How does a protein grip a surface crowded with negative charge? The target here, a bacterial DUF2283 domain-containing protein, presents strands and loops rich in aspartate and glutamate, with a few nonpolar side chains among them. Covering these acids strips away water, and the binder, a nanobody, has to make up that cost.

Target: MKITYDSQADALYIGLRDTQAHDNVDIEEGVSADLDTAGHVIGFEILDASKRLTPAELHSLHVENLTILPGDEAARVP

Starting nanobody: DVQLQASGGGSVQAGGSLRLSCVASQNLSSFTIVGWYRQVPGSQRERVALIGSKRIDYAGSVEGRFTISRDNAKNSIYLQMNNLKPEDSAVYYCRARNNFAYWGQGTQVTVSS

Co-folded model of the target and the binder:
Amino acid sequence: MKITYDSQADALYIGLRDTQAHDNVDIEEGVSADLDTAGHVIGFEILDASKRLTPAELHSLHVENLTILPGDEAARVP
Amino acid sequence: DVQLQASGGGSVQAGGSLRLSCVASQNLSSFTIVGWYRQVPGSQRERVALIGSKRIDYAGSVEGRFTISRDNAKNSIYLQMNNLKPEDSAVYYCRARNNFAYWGQGTQVTVSS
């Protein structure tokens, strides 16, 4: 998964797959999904990203992943 | 390698019209969203018009006056600008994106009162 920000367009892109999009459909104003030829989502575009996120949020990415390893307490809180 | 060549800028009096063109070096259908942005010195680029396969989006300040279109056979994107106002003066940039974004060099539009 690759996340990019075009600061000149103020556009955030979340790429799920590195394949060519066949189509693009709106989810809501300024938020759309790229589709492959089979209709599966391969990426999301978020326009006006600086109006949705603070500067700190735009410059940082917090990833909270579940690692499939024995004893990863962060992923298995009862 | 993607090249975008913007042209058609110039000087015009308020109320006049201009037509911008942007030619892509690749098949235009390989881009999911194409469009135009503009920039006044000292400001960020402002979205003007975007065109995808099924939708067109205009900035409110230009809606009803500007028309975006594409001609896939000529690998070209057009912006017809009618009823131009001095506040439309800017450098206009075309942008084409798939999972990456590519920018053309700007073309200057100057509208005098």

Every structure and every effect on binding described here comes from computation, with no measurement behind it. Numbering runs sequentially along each chain, without an antibody scheme. Swaps are always in the binder, and each mutant is compared with the parent, the best design up to that point.

## Mutant 1

In the binder's CDR1, Ser30 grazes target Gln20 and Ile33 rests against target Asn24. What does S30N+I33L do?

Prediction: The mutant is predicted to bind worse. Asn30 makes a backbone hydrogen bond to Gln20, but Leu33 leaves Asn24 and only brushes target Glu45. Binder Lys54 and Trp103 also lose some packing, so the interface may be loosening more widely.

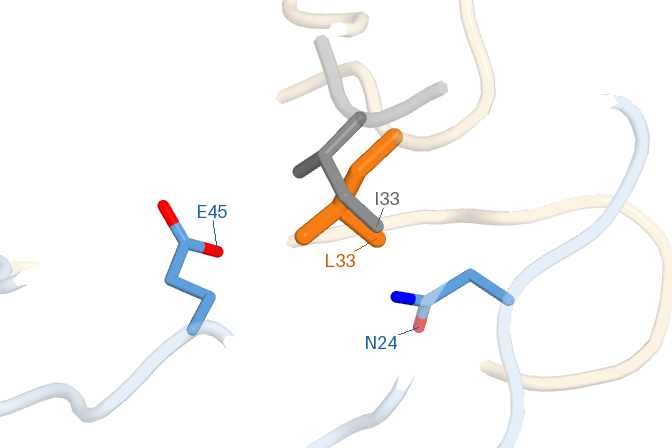
I33L near target Asn24 and Glu45, with the old side chain in gray, the new one in orange and target residues in blue. Throughout, dashed lines are the polar contacts of just the one model drawn; the description keeps to bonds found in a majority of the models.

## Mutant 2

Binder Ser30 grazes target Gln20, while Asn98 in CDR3 lightly touches target Tyr13 and Asp34. How does S30N+N98V fare?

Prediction: It comes out behind in the prediction, with no reliable docked arrangement. Branched valine might distort CDR3, but such faint original contacts do not explain the loss.

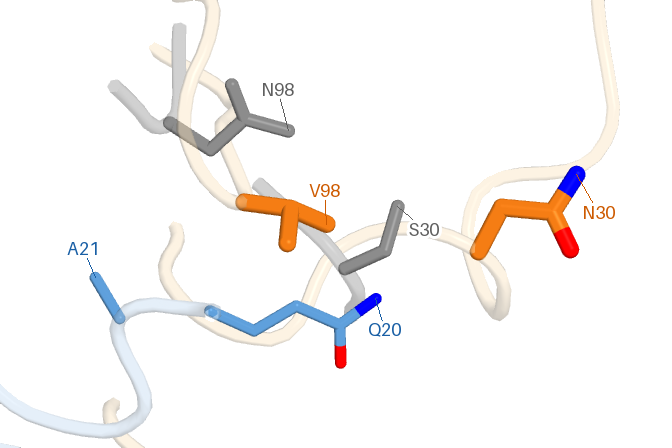
S30N+N98V with target Gln20 and Ala21.

## Mutant 3

Thr32 in CDR1 lies against target Ala21. What follows from the larger, nonpolar side chain of T32L?

Prediction: Predicted binding is about unchanged, and the parent stays. Leu32 spreads over target Ala21, His22, Asp23 and Asp34, and binder Asn99 gains backbone partners in target Thr19 and Ala21. Lost packing on target Tyr13 and Asp23 elsewhere may cancel these gains.

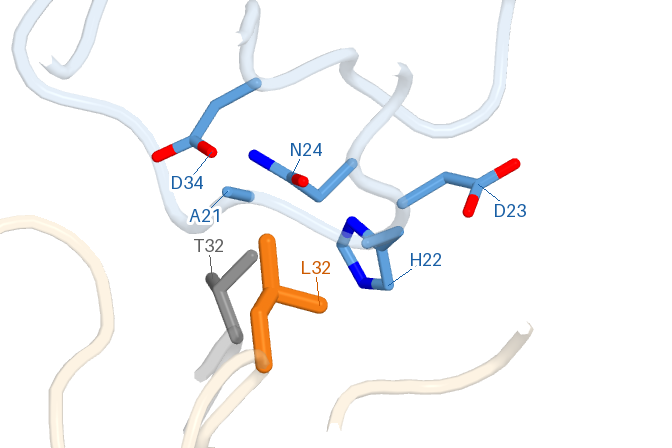
T32L with target Ala21, His22, Asp23, Asn24 and Asp34.

## Mutant 4

Binder Thr32 touches target Ala21. Asn99 in CDR3 lies on target Tyr13 and hydrogen-bonds to target Asp18. What about T32L+N99Q?

Prediction: The pair is predicted to bind better and becomes the parent. Leu32 covers target Asp23, Asn24 and Asp34, while Gln99 stays on Tyr13 and bonds to the backbone of target Arg17. Since T32L alone was neutral, N99Q makes the difference, at least alongside Leu32. Its extra methylene probably lets the amide reach the backbone without leaving the ring.

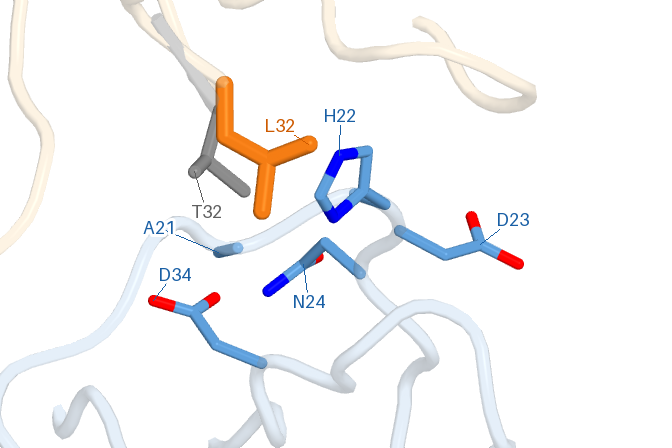
T32L with target Ala21, His22, Asp23, Asn24 and Asp34.

## Mutant 5

Arg55 in CDR2 forms a salt bridge with target Asp26. In CDR3, Arg97 bridges target Asp34 and Glu45 and lies on Tyr13, and Phe100 touches target Lys2. What is the effect of R55Y+R97N+F100Y?

Prediction: This mutant is predicted to bind far worse, and the model cannot place it with confidence. Removing two positive charges from beside acids is the likely cause, though the swaps cannot be separated.

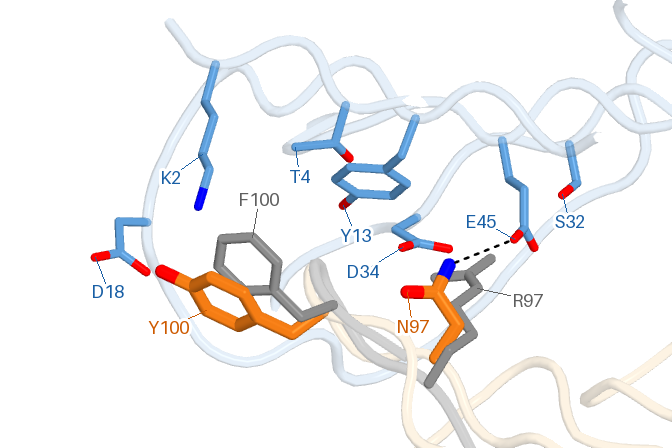
R97N and F100Y with target Lys2, Tyr13, Asp34, Glu45 and their neighbours.

## Mutant 6

Binder Leu32 covers target Asp23, Asn24 and Asp34, and Ser53 in CDR2 hydrogen-bonds to Asp23. Arg95 in CDR3 pairs with target Asp6 and rests on Ala9. Where does L32A+S53T+R95Y land?

Prediction: It lands behind the parent in the prediction. Ala32 hardly reaches target Ala21, Thr53 holds Asp23 through a backbone bond, and Tyr95 hydrogen-bonds to target Glu45. Binder Trp103 loses its bond to Asp6. The new neutral bond probably cannot replace both a salt bridge and leucine's packing.

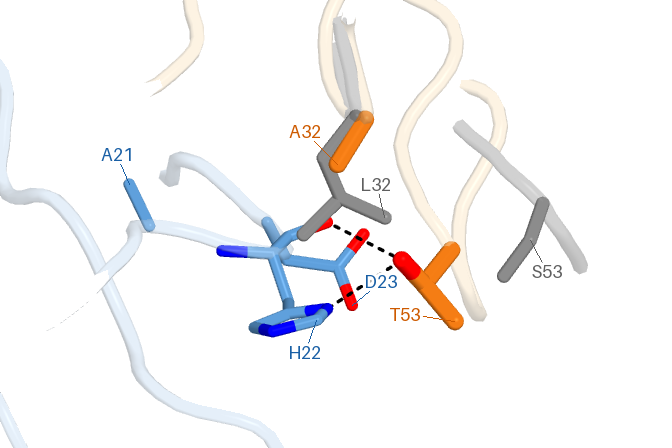
L32A and S53T with target Ala21, His22 and Asp23, the old binder laid onto the new pose.

## Mutant 7

Binder Leu32 sits on polar residues, target Asp23, Asn24 and Asp34. How does a polar ring, L32H, compare?

Prediction: Histidine is predicted to bind worse. It moves to target Ala21 and His22 and bonds to their backbone, while binder Ser53 loses its bond to Asp23 and Lys54 its packing there. The new bonds seem to come at CDR2's expense.

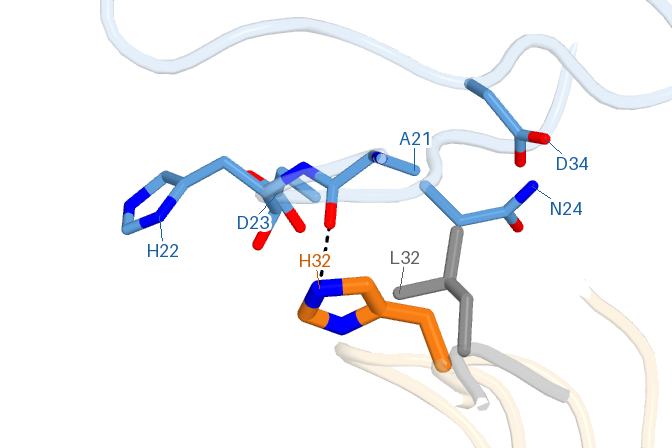
L32H with target Ala21, His22, Asp23, Asn24 and Asp34.

## Mutant 8

Binder Ser30 now has a backbone hydrogen bond to target Gln20, and Leu32 covers target Asp23, Asn24 and Asp34. What happens with S30A+L32F?

Prediction: The mutant falls far behind in the prediction, and the nanobody shifts. Ala30 has no lasting contact, and Phe32 lies along target Ala21 to Asn24. Despite new contacts elsewhere, CDR2's hold on Asp23 weakens and framework Arg47 slips off target Leu47. The bulky ring may force the move, though S30A could contribute.

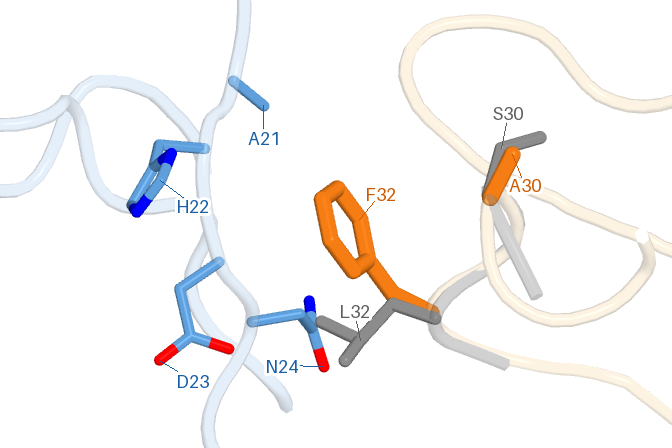
S30A+L32F with target Ala21, His22, Asp23 and Asn24, the old binder laid onto the new pose.

## Mutant 9

Binder Arg97 packs against target Tyr13 and Glu45 and forms salt bridges with Asp34 and Glu45. What does the nonpolar swap R97L do?

Prediction: It is predicted to bind far worse, with no trustworthy pose. This single swap isolates Arg97. Leucine offers carbon for packing but presumably leaves both acids without a partner.

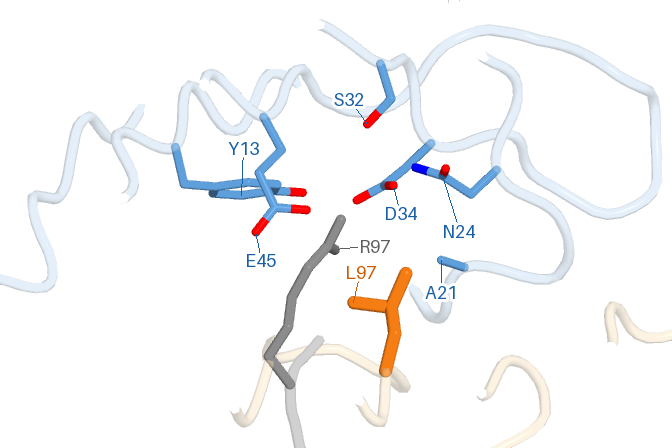
R97L with target Tyr13, Asp34, Glu45 and their neighbours.

## Mutant 10

Binder Ser53 bonds to target Asp23, Arg95 pairs with target Asp6, and Gln99 contacts target Tyr13 and the Arg17 backbone. How do the charge changes of S53D+R95Y+Q99K add up?

Prediction: Together they come out behind in the prediction. Lys99 gains a salt bridge to target Asp18, but Asp53 sits close to the like-charged Asp23, and Tyr95 only skims target Ala9 and Glu45. Repulsion and the lost Asp6 bridge probably outweigh the gain.

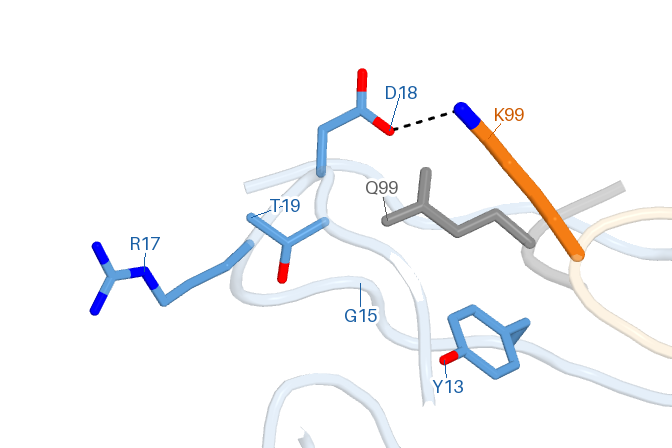
Q99K with target Tyr13, Gly15, Arg17, Asp18 and Thr19.

## Mutant 11

Binder Arg97 spans target Asp34 and Glu45, next to Tyr13. How does a small hydroxyl side chain, R97S, perform?

Prediction: Serine is also predicted to bind far worse, and no dependable complex emerges. Although polar, it is uncharged and probably too short to span the acids.

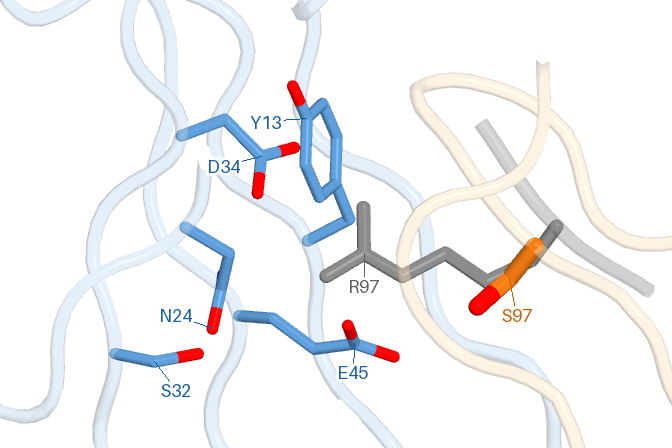
R97S with target Tyr13, Asp34, Glu45 and their neighbours.

## Mutant 12

Binder Ser30 bonds to target Gln20, Arg97 bridges target Asp34 and Glu45, and Phe100 touches target Lys2. What comes of S30A+R97K+F100H, which keeps the positive charge?

Prediction: The model puts it far behind and finds no convincing placement. Lysine's single amine may be unable to serve two acids as arginine's broad guanidinium group does, but the other swaps leave that uncertain.

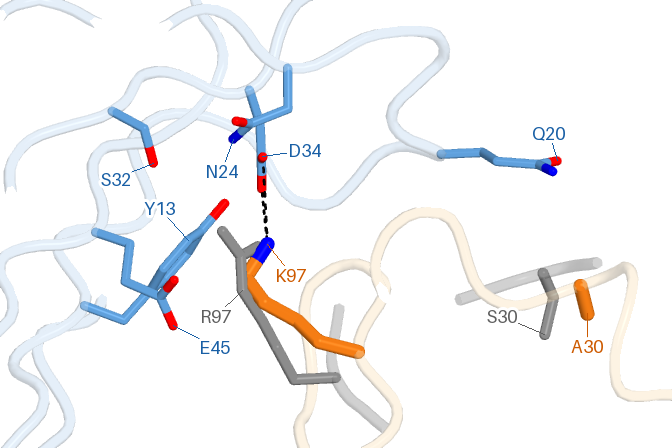
S30A and R97K with target Tyr13, Gln20, Asp34, Glu45 and their neighbours.

## Mutant 13

Binder Ser53 hydrogen-bonds to target Asp23, and Arg95 contacts target Asp6 and Ala9. What does S53R+R95K bring?

Prediction: Despite the added charge, it is predicted to bind worse. Arg53 goes to target His22 and its backbone. Lys95 barely reaches Ala9 and target Glu45, and neither it nor binder Trp103 bonds to Asp6. Placement of charge appears to matter more than the total.

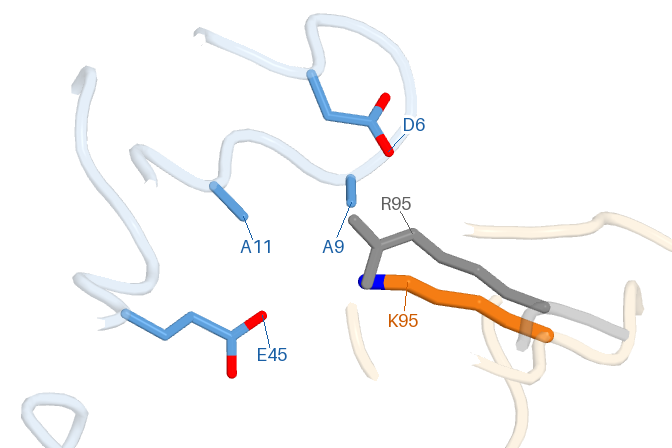
R95K with target Asp6, Ala9, Ala11 and Glu45.

## Mutant 14

Lys54 in CDR2 lies against target Asp23 and forms a salt bridge with it. What does K54R change?

Prediction: Arginine comes out ahead in the prediction, and this mutant is the new parent. Arg54 keeps the bridge and packs against target Val25, while binder Ser53 gains a bond to the backbone of target Asn24. The longer, flat-tipped side chain probably seats CDR2 more closely along this strand.

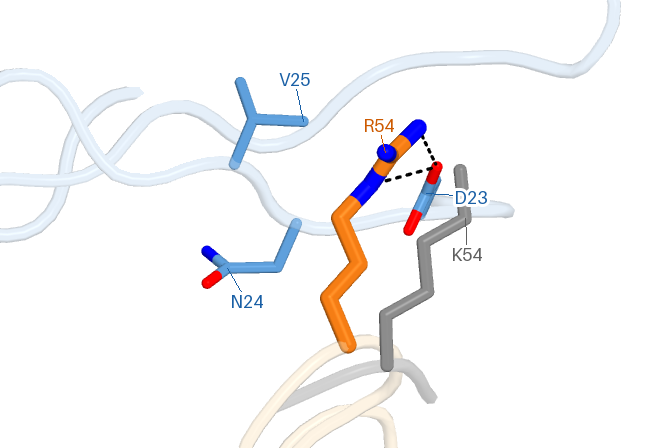
K54R with target Asp23, Asn24 and Val25.

## Mutant 15

Binder Arg54 contacts target Asp23 and Val25, and Gln99 holds target Tyr13 and the Arg17 backbone. What is expected of R54K+Q99G?

Prediction: The pair is predicted to bind far worse. Lys54 keeps only the salt bridge, Gly99 scarcely touches Tyr13 and target Asp34, and binder Ser30 and Ser53 lose their bonds to target Gln20 and Asn24, respectively. The drop exceeds the earlier gain from K54R, suggesting that the missing glutamine also costs.

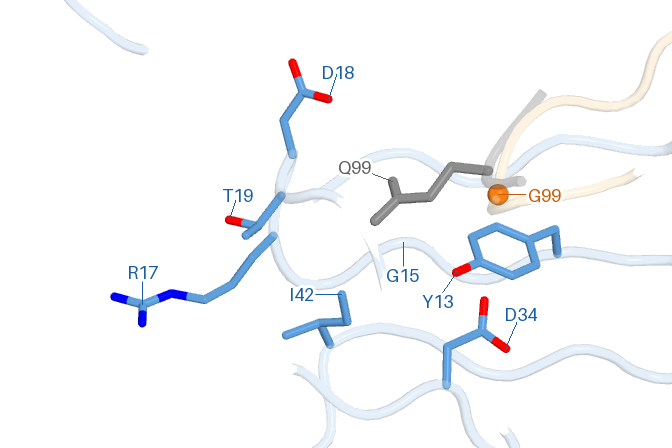
Q99G with target Tyr13, Arg17, Asp18, Asp34 and their neighbours.

## Mutant 16

Binder Ile33 rests on target Asn24, and Arg97 pairs with target Asp34 and Glu45. How does I33G+R97E turn out?

Prediction: It trails far behind in the prediction, without a reliable binding mode. Glu97 would face two other acids, so repulsion is likely. Any effect of Gly33 is masked.

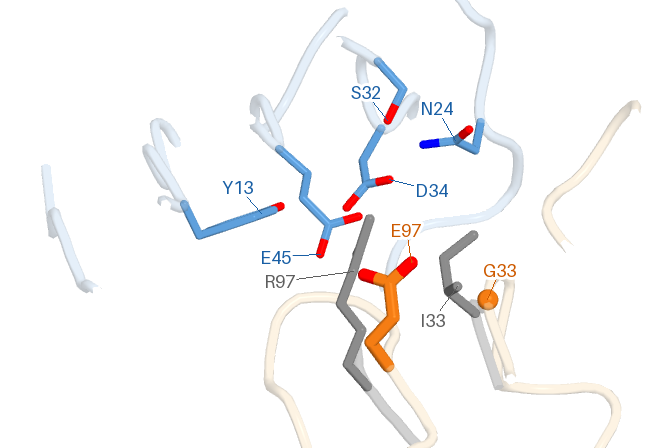
I33G+R97E with target Tyr13, Asn24, Ser32, Asp34 and Glu45.

## Mutant 17

Binder Ser53 bonds to target Asp23 and the Asn24 backbone, Arg97 bridges target Asp34 and Glu45, and Ala101 in CDR3 grazes target Asp6. What results from S53W+R97G+A101R?

Prediction: This mutant is predicted to bind far worse and cannot be docked with confidence. A new arginine at 101 does not rescue it. Losing Arg97 is probably enough to explain the result, though Trp53 might add crowding.

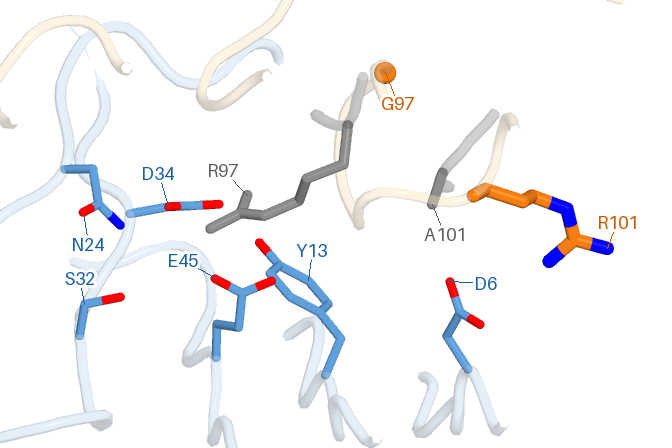
R97G and A101R with target Asp6, Tyr13, Asp34, Glu45 and their neighbours, the mutant laid onto the parent's pose.

## Mutant 18

Binder Ile33 rests on target Asn24, while Gly52 in CDR2 and Phe100 have no steady contact in this parent. What does I33V+G52L+F100L do?

Prediction: It is predicted to bind better and is carried forward. Val33 and Leu100 make no lasting contact, and Leu52 only brushes Asn24. Binder Ser53 trades its bond to target Asp23 for packing on Asn24, and Asn98 now packs on target Ala21 and bonds to its backbone. The swaps may reshape the loops indirectly, but their own contacts do not explain the gain, and none can be credited alone.

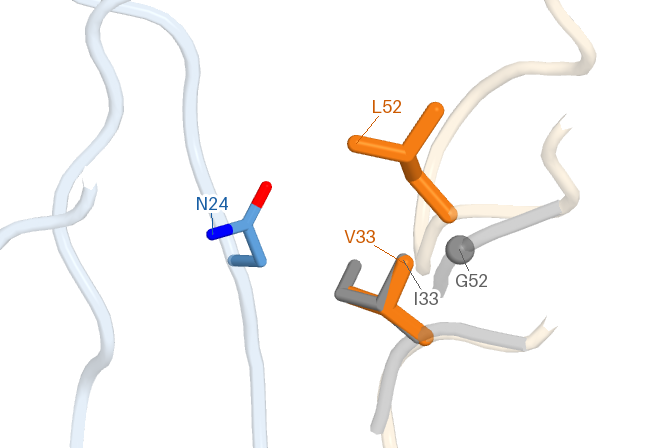
I33V and G52L with target Asn24.

## What the target wants

The best design is mutant 18, which carries T32L+I33V+G52L+K54R+N99Q+F100L. It is predicted to bind far better than the starting nanobody, with a confidently modelled interface.

Final nanobody: DVQLQASGGGSVQAGGSLRLSCVASQNLSSFLVVGWYRQVPGSQRERVALILSRRIDYAGSVEGRFTISRDNAKNSIYLQMNNLKPEDSAVYYCRARNQLAYWGQGTQVTVSS

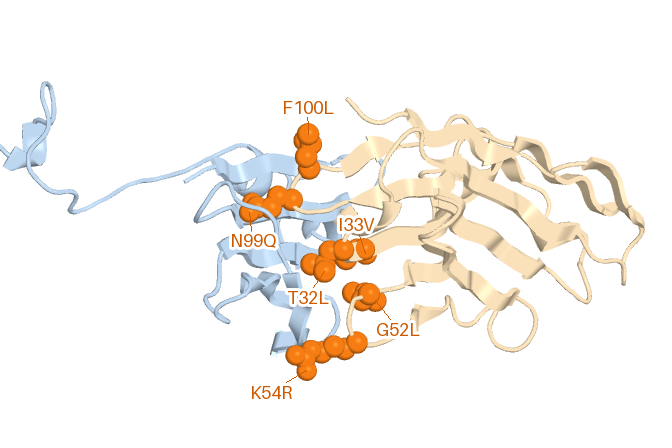
The final complex, with the target in pale blue, the binder in pale orange and the side chains that differ from the start as orange spheres.

The predictions favor arginines placed against particular target acids. The clearest case is binder Arg97, between Asp34 and Glu45: every mutant lacking it falls far behind. Arg54 pairs with Asp23 and outperforms lysine, probably by also covering Val25. Arg95 pairs with Asp6, Arg55 with Asp26 and Arg47 with Asp48, although none of these three is tested alone.

Around these charges, the predictions favor glutamine at binder position 99, lying on target Tyr13 and reaching the backbone of Arg17 and Thr19. They favor a mid-sized nonpolar leucine at 32 alongside that glutamine. Serine at 53 and asparagine at 98 bond to the target backbone at Asn24 and Ala21. The binder's framework Tyr37, Arg45 and Trp103, never varied, cover the target's Asp6, Gln8 and Ala9 patch.

The predictions disfavor rings at binder position 32 and, on evidence from combined swaps, acids at 53 or 97, lysine in place of the bridging arginines, and mere stubs at 32 or 99. They favor new contacts that leave the existing salt bridges and the hold of CDR2 in place.